Tuning a minibinder against a Frankiaceae ferredoxin

The starting design is a helical, arginine-rich minibinder of 93 residues, which rests its fourth helix against a loop-rich face of a ferredoxin from Frankiaceae. All structures and binding effects here are computed, and none has been tested experimentally.

Target sequence: MPFVITSACIDVKDGACLDGGCPADCIYTGGRKMYINPDECTECGACALRCPVGAAMLDEMVSEEEQEFIRSEELFFSEILPGRDEPIGDDPGGAAVVGKIDADSEFVANFKK

Starting binder: QRRRIRRVKNLLRSLFERLLRLPEFRNLRRLFEFLLDQIEEFSEEQRDDFEEMVQDMQRNPPRSRRDFLRRVRRFFRRAFRRAILRRFRRRRR

Predicted structure:
């Protein structure tokens, strides 16, 4: 039941969720969208209040059409992304420590808006 | 109620003074500030649960940033579970 960032963020990446929007610092900068690490998310809801396009929501609130974003969020952290030698992982230390990832899950990379 | 809110805030402040000394927890200052603000918004049940979590962390300090975040998540998940279960009951009826 963690929060997930869905299609509305793709090719927008407003960044409000980084600027005080995630108290746990677990929202990471991808290529096309921001990604919430489900293993670090405290489910506090701050990101949903901050997102101007309404992209951040609890995974149980995700529409049937967008269910694949839930799995995509998990895979972003567990798979080896383009340009990297290992997964980001379940406890990478926070977005400020890791820096911009600038890659996407396969699903998001191929998503057509 | 204000006396209980102040007591819970003071417990949290004491815990974070200890944790923020450790490098692993230093990027969690914003989470500490967020939680302080939320104590005023919690129901009495949520505040009791939160106080219990903080007291447990005093006795059994989190071993890592991950452990701390998981304990905070458990609290929020319980808090949201009641609201979620209420919605499901209404939709089924």
């Amino acid at each position: 039941m963690p929060f997930v960032i869905t299609s509305a963020c793709i090719d927008v990446k407003d960044g409000a969720c980084l600027d005080g929007g995630c108290p746990a610092d677990c929202i990471y900068t991808g290529g096309r969208k921001m990604y919430i690490n489900p293993d670090e998310c405290t489910e506090c809801g701050a990101c949903a209040l901050r997102c101007p396009v309404g992209a951040a929501m609890l995974d149980e609130m995700v529409s049937e059409e967008e269910q694949e974003f839930i799995r995509s969020e998990e895979l972003f952290f567990s798979e080896i992304l383009p340009g990297r030698d290992e997964p980001i992982g379940d406890d990478p230390g926070g977005a400020a420590v890791v820096g911009k990832i600038d890659a996407d899950s396969e699903f998001v990379a191929n998503f057509k808006k | 109620q204000r006396r209980r809110i102040r007591r819970v805030k003071n417990l949290l402040r004491s815990l974070f003074e200890r944790l923020l000394r450790l490098p692993e927890f230093r990027n969690l200052r914003r989470l500490f500030e967020f939680l302080l603000d939320q104590i005023e918004e919690f129901s009495e049940e949520q505040r009791d649960d939160f106080e219990e979590m903080v007291q447990d962390m005093q006795r059994n300090p989190p071993r890592s940033r991950r452990d701390f975040l998981r304990r905070v998540r458990r609290f929020f998940r319980r808090a949201f579970r009641r609201a979620i279960l209420r919605r499901f009951r209404r939709r089924r009826r």

On helix 4, binder R65, R66 and R77 form salt bridges with the target's E40/D91, D90 and E43, respectively. Binder R73 hydrogen-bonds to the target backbone at P38, D39 and C41, while L69, V72 and F76 surround target T42. From helix 2, L31 and F34 lean on target P23, and the preceding binder loop reaches target G93 and A24 through N27 and L28. This design begins as the current lead, against which each mutant is built and judged.

1. F80→M/R92→H is predicted to stabilize the complex. Binder position 80 has no lasting contact as either residue, but H92 settles against target M61, where the arginine found no steady partner. Binder I84, L85 and R87 also pick up target C44, L58 and L49, respectively. Better seating of the helix end is a plausible reason, though neither mutation is tested alone. This mutant becomes the current lead.

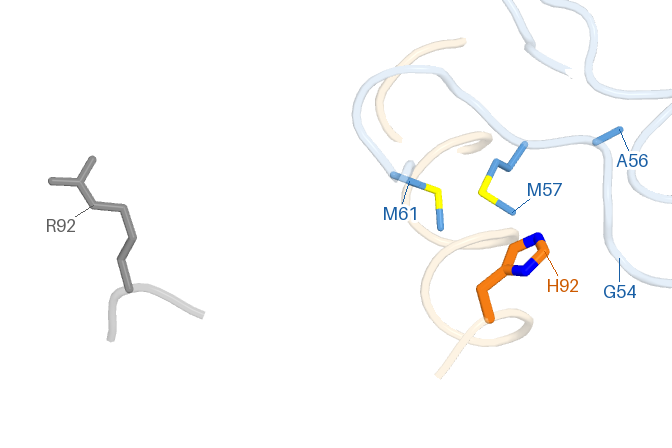
R92→H near target G54, A56, M57 and M61, with the old binder overlaid on the new pose; close-ups show the old side chain in gray, the new in orange and target residues in blue. The close-ups each come from a single predicted structure, whose polar contacts are dashed; the text goes by what most predictions agree on, which may be fewer bonds.

2. E24→R/R77→M/R89→Q is expected to be a weaker binder. Replacing binder E24 removes a negative charge near target D91, but the arginine finds no partner, and Q89 gives up a marginal touch on target M61. M77 still lies against target E43 without the salt bridge, which may be the cost. The binder also loses R81's salt bridge to target E60 and the I84 and L85 contacts.

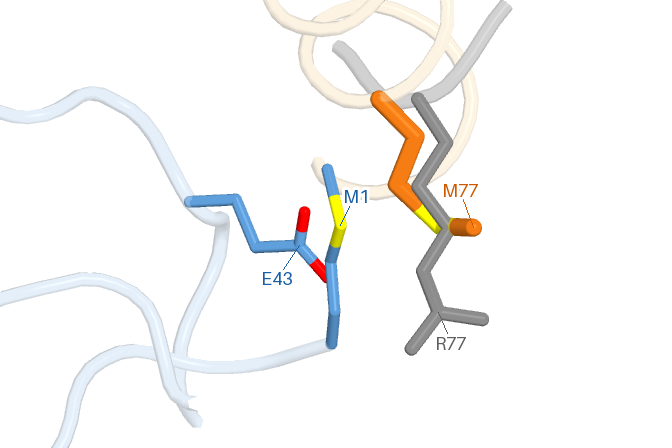
R77→M, with target M1 and E43.

3. With L28→V/R77→Q, predicted affinity is about unchanged, so the current lead stays. V28 drops a faint contact with target A24, binder F34 gains target A46, and Q77 replaces the salt bridge to target E43 with a hydrogen bond. The R81, I84 and L85 contacts vanish here too, so their loss alone does not explain mutant 2. A neutral hydrogen-bond donor seems tolerable at position 77.

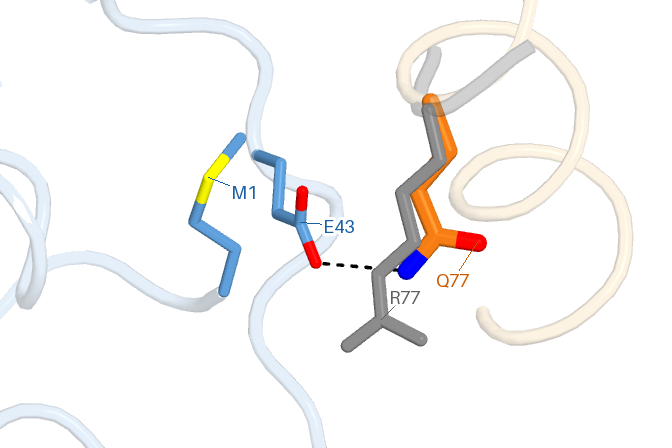
R77→Q, with target M1 and E43.

4. R65→S/R87→L is expected to reduce affinity sharply. Modeling yields no reliable placement, so only the old contacts offer clues. Binder R65 bridges target E40 and D91 and hydrogen-bonds to the A24 backbone, a job serine is too short and uncharged to do. R87 lies against target L49, and its replacement may contribute.

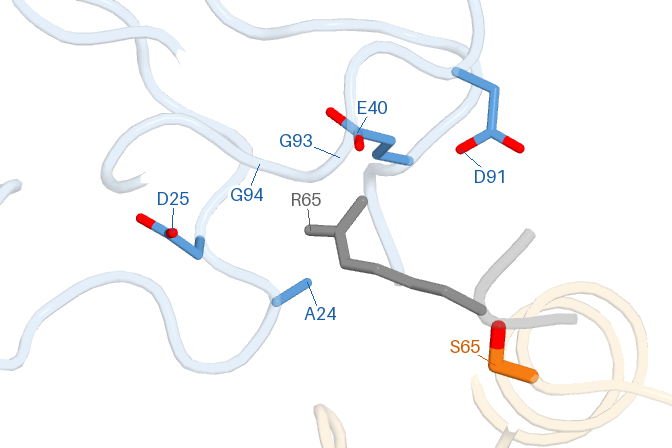
R65→S, with target A24, D25, E40, D91, G93 and G94.

5. R30→Q/L31→D is predicted to destabilize the complex severely, leaving its arrangement uncertain. Binder R30 only grazes the target's L18–P23 loop, whereas L31 both covers target P23 and shares a backbone hydrogen bond with it. Aspartate probably suits neither the nonpolar proline ring nor the acidic surroundings, and the lost arginine adds to the charge shift.

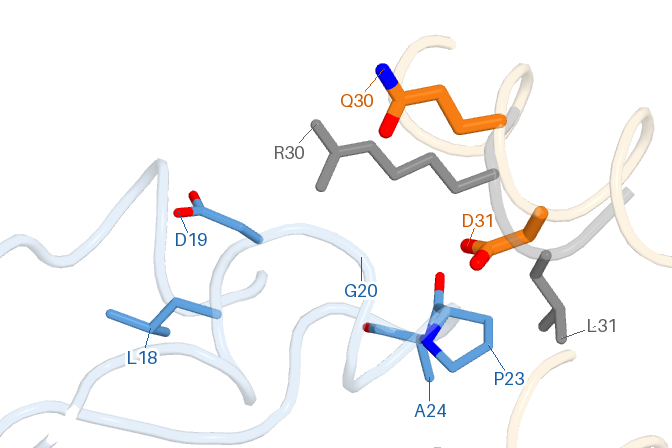
R30→Q/L31→D overlaid on the earlier design's pose, with target L18, D19, G20, P23 and A24.

6. Predicted affinity is much lower for L69→H/H92→L. Binder L69 fits against target E40 and T42; histidine keeps T42, adds A24 and hydrogen-bonds to the E40 backbone. However, neighboring R73 loses its bond to target P38, L92 lets go of target M61, and binder I84 and R87 lose their packing. The new hydrogen bond apparently cannot offset disruption at both sites.

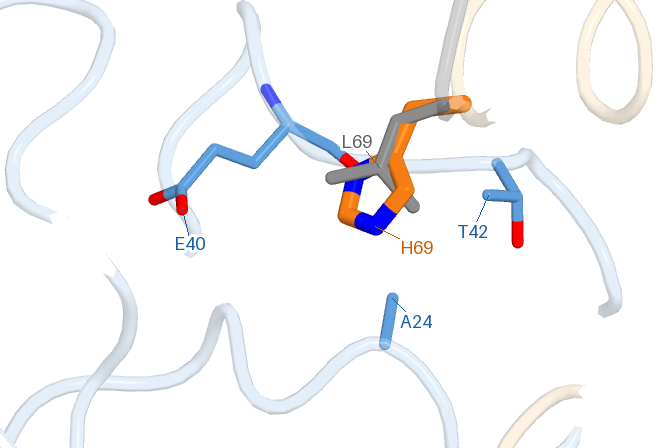
L69→H, with target A24, E40 and T42.

7. F34→Q/R81→I/I84→N is expected to be a far weaker binder. Q34 still meets target P23 and C44, but offers an amide in place of an aromatic face. I81 cannot form the salt bridge to target E60, and N84 leaves target C44. The binder shifts, with R30 gaining target P23 while L85, R87 and F88 lose contacts. Polar side chains may be a poor cover for the patch around C44.

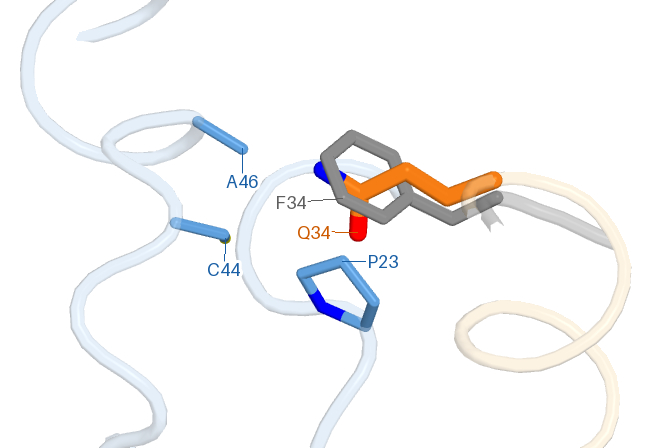
F34→Q, with target P23, C44 and A46.

8. D49→A/I84→V/R91→A is expected to enhance affinity. Binder position 49 stays clear of the interface. V84 keeps target C44 and adds F3, while A91 trades arginine's hydrogen bond to the target A48 backbone for close packing against A48 and L49. Binder R87 gains a hydrogen bond to the target C44 backbone, and F88 moves from target G45, A48 and L49 toward M57 and L58. Smaller side chains may let the helix nestle better, although the credit cannot be divided. These mutations join the current lead.

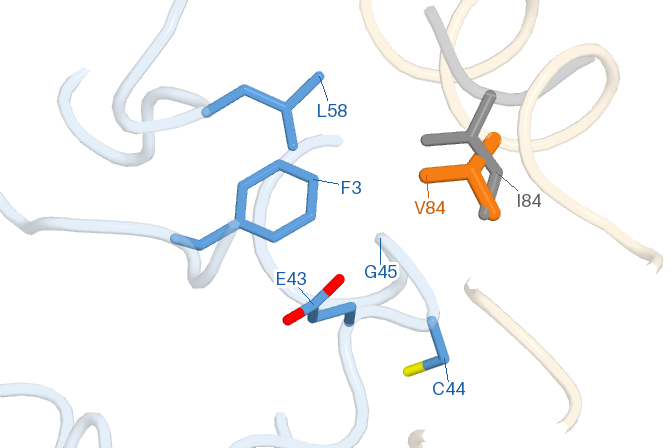
I84→V, with target F3, E43, C44, G45 and L58.

9. For R30→H/L69→H/R73→T, predicted affinity is far lower, and no dependable binding mode emerges. In the current lead, R30 touches target G20, L69 covers target E40 and T42, and R73 donates hydrogen bonds to the target backbone at P38, D39 and C41. Threonine lacks the reach for that network, a likely cost, though L69→H also appeared in the heavily penalized mutant 6.

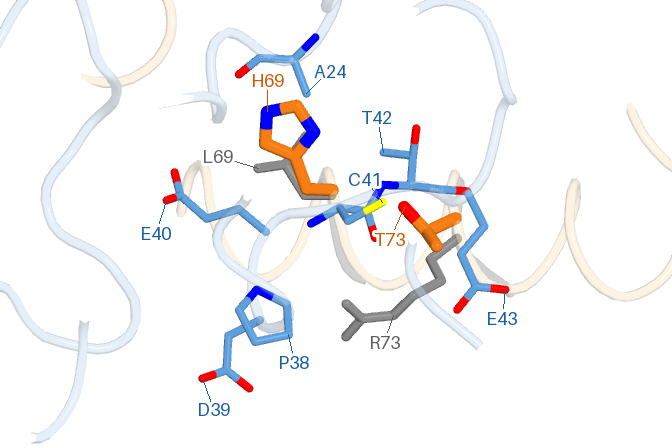
R73→T and L69→H overlaid on the earlier design's pose, with target A24 and P38 through E43.

10. R77→K/R81→I/R87→H is predicted to destabilize the complex greatly. Despite keeping its charge, K77 only brushes target M1 and E43. I81 abandons target M1 and E60, and H87 loses the target C44 backbone bond along with G45 and L49. Binder V84 and F88 shed contacts too, suggesting that these arginines together hold this stretch of helix down.

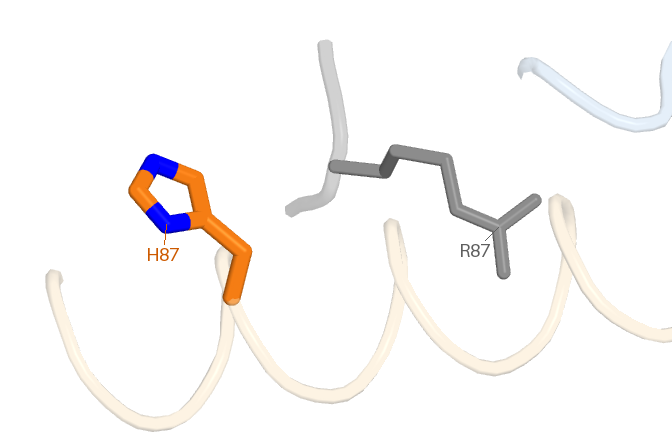
R87→H, with the old binder overlaid on the new pose and no target residue near enough to draw.

11. A much weaker binder is expected from R65→K/R81→A/R87→M. K65 forms salt bridges with target E40 and D91 but misses arginine's hydrogen bond to the target A24 backbone. A81 and M87 keep no steady contacts. The binder moves, bringing L31 onto target T42 and breaking contacts made by N27, L28 and R66. Retaining the charge at 65 does not rescue this combination.

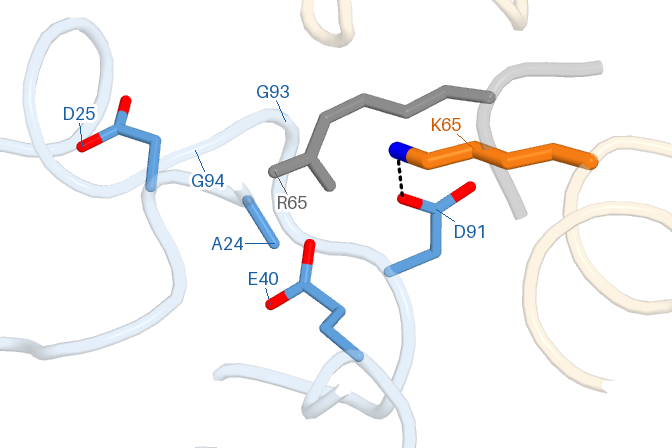
R65→K, with target A24, D25, E40, D91, G93 and G94.

12. L69→A/R81→I is expected to reduce affinity substantially. The model cannot place this mutant with confidence. Alanine would presumably leave a gap where binder L69 meets target E40 and T42, and isoleucine cannot reproduce R81's charge pairing with target E60.

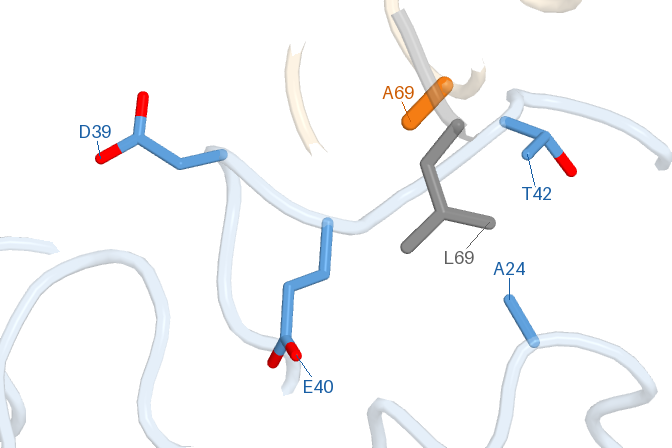
L69→A, with target A24, D39, E40 and T42.

13. R65→M/R73→L is predicted to destabilize the complex drastically, with no trustworthy docking. Both replacements could still offer nonpolar packing, but neither can stand in for an arginine's hydrogen bonds to the target backbone, at A24 for R65 and around D39 for R73. The salt bridge to target E40 also becomes impossible.

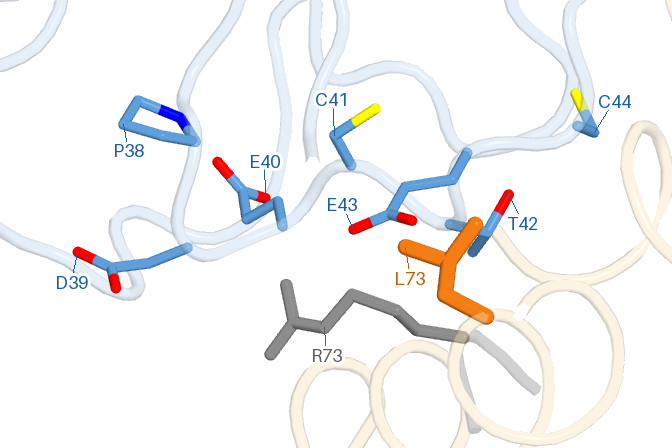
R73→L overlaid on the earlier design's pose, with target P38 through C44.

14. Predicted affinity is also far lower with L69→K/R73→F, whose position on the target is unresolved. Lysine puts a charge where leucine covered target E40 and T42, and phenylalanine offers no donors to the target carbonyls that R73 engages. Moving the positive charge one helical turn is apparently no substitute.

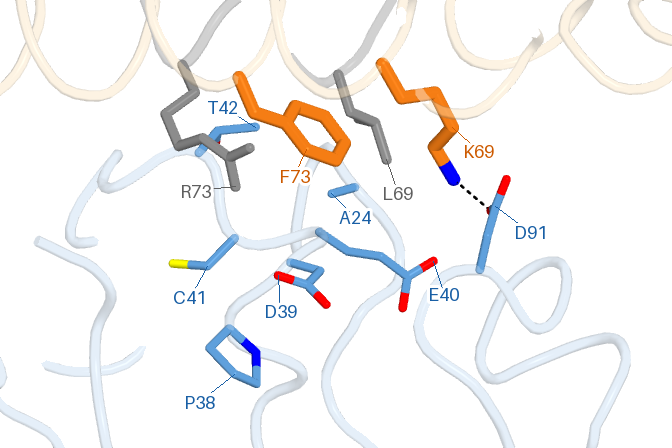
R73→F and L69→K, with target A24, P38 through T42, and D91.

15. N27→T/F88→H is expected to be a stronger binder. T27 keeps the hydrogen bond to the target G93 backbone and drops the one to D25. H88 gives up target F3 but still lies against M57, L58 and M61, and adds a hydrogen bond to the L58 backbone. Binder R66 gains a backbone hydrogen bond with target D91. Histidine's combination of a flat ring and polar nitrogens plausibly suits this strand, though T27 may share the credit. This is now the current lead.

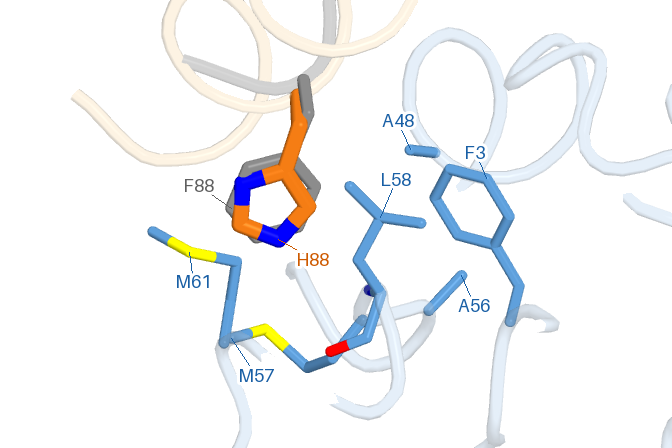
F88→H, with target F3, A48, A56, M57, L58 and M61.

16. R65→H/R73→L/L85→F is expected to reduce affinity steeply, and no convincing complex forms in the model. Binder L85 only skims target L58 and E60, so the likelier cause is the loss of both arginines. Histidine is shorter and mostly neutral, a poor match for target E40 and D91, while leucine cannot bond to the target's P38–C41 backbone.

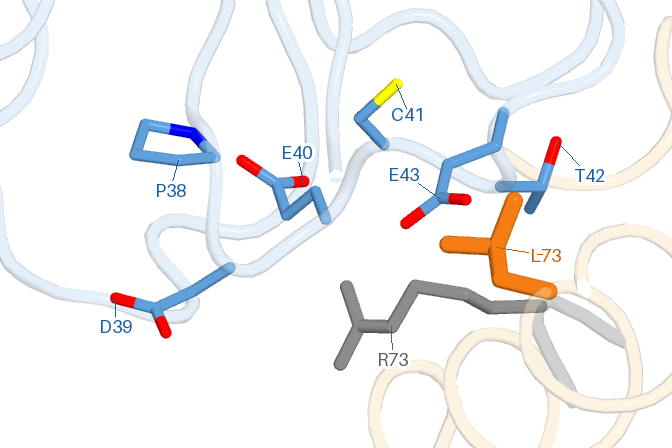
R73→L overlaid on the earlier design's pose, with target P38 through E43.

17. I5→A/F76→Y leaves predicted affinity essentially the same. Binder position 5 has no steady target contact either way, and Y76 lies against target E43 and C44 just as phenylalanine does. The added hydroxyl seems tolerated but finds no target partner, and neither mutation is kept.

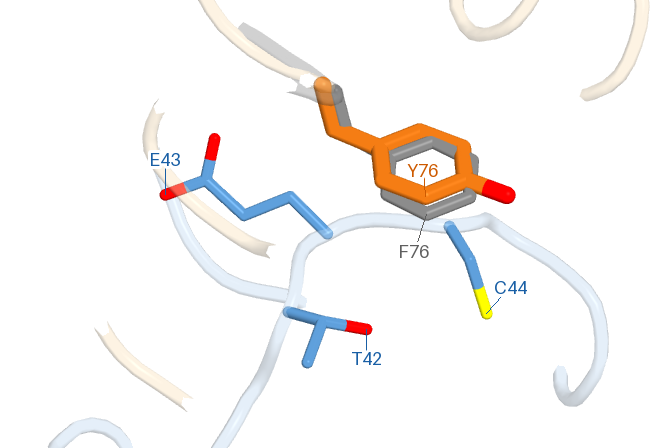
F76→Y, with target T42, E43 and C44.

18. R65→Y/H88→M is predicted to destabilize the complex markedly. Y65 preserves the hydrogen bond to the target A24 backbone but loses the salt bridges to E40 and D91. M88 touches target F3, A48, M57 and M61 without bonding to L58. Binder T27 and R66 lose hydrogen bonds as well, while R66 and L85 gain some packing. Together with mutant 11, this suggests position 65 needs both charge and backbone bonding, though other mutations accompany each case.

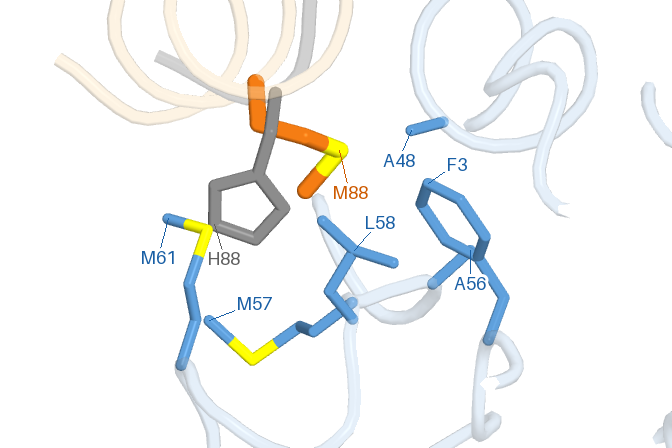
H88→M, with target F3, A48, A56, M57, L58 and M61.

19. With R30→V/F34→L/V84→S, predicted affinity is much lower. V30 swaps a hydrogen bond to the target L18 backbone for contact with P23. L34 keeps target P23 but no longer reaches C44, and S84 loses target F3, E43 and C44. Binder R87 and H88 lose contacts too. As in mutant 7, weakening the nonpolar cover on both sides of target C44 is a likely cause.

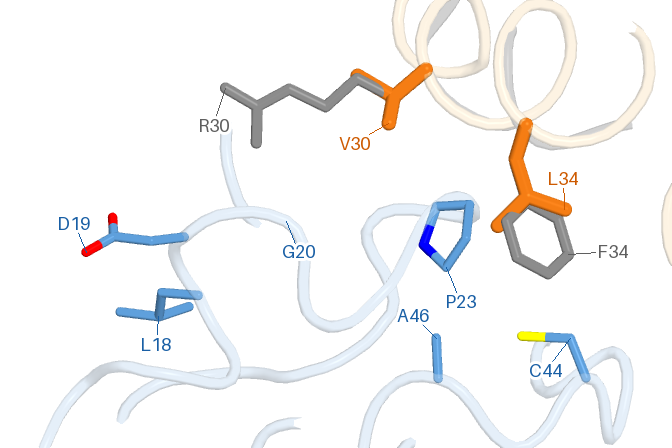
F34→L and R30→V, with target L18, D19, G20, P23, C44 and A46.

The best design overall is mutant 15, which carries N27→T/D49→A/F80→M/I84→V/F88→H/R91→A/R92→H relative to the start. It is predicted to be a much stronger binder than the starting design, and its interface is modeled with confidence.

Final binder: QRRRIRRVKNLLRSLFERLLRLPEFRTLRRLFEFLLDQIEEFSEEQRDAFEEMVQDMQRNPPRSRRDFLRRVRRFFRRAMRRAVLRRHRRAHR

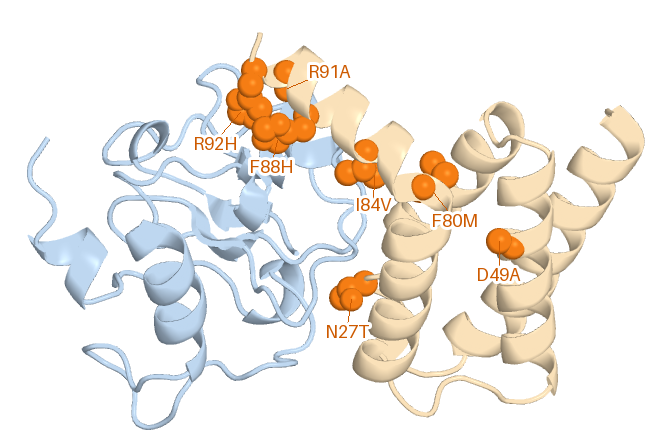
The whole final complex, with the target in pale blue, the binder in pale orange and side chains that differ from the start as orange spheres.

So what does this target want? Since the mutations came in groups, individual preferences are inferences. The predictions favor arginine at binder positions 65 and 73, where it can hydrogen-bond to exposed target backbone and, at 65, also pair with target E40 and D91. They favor keeping R81 toward target E60 and R87 toward the target C44 backbone, while position 77 appears to accept glutamine against target E43.

Between these polar anchors, the models prefer nonpolar cover: L31 on target P23, L69 on T42, F34 and either phenylalanine or tyrosine at 76 beside C44, and a compact valine at 84. Near the binder's C-terminus, they favor a small A91 against target A48 and L49, with histidines at 88 and 92 that both pack and hydrogen-bond along the target's A56–L58 strand. The changes to avoid, on these predictions, are replacing the anchoring arginines, shrinking L69 or F34, and putting polar or charged side chains at binder positions 31, 34, 69 or 84.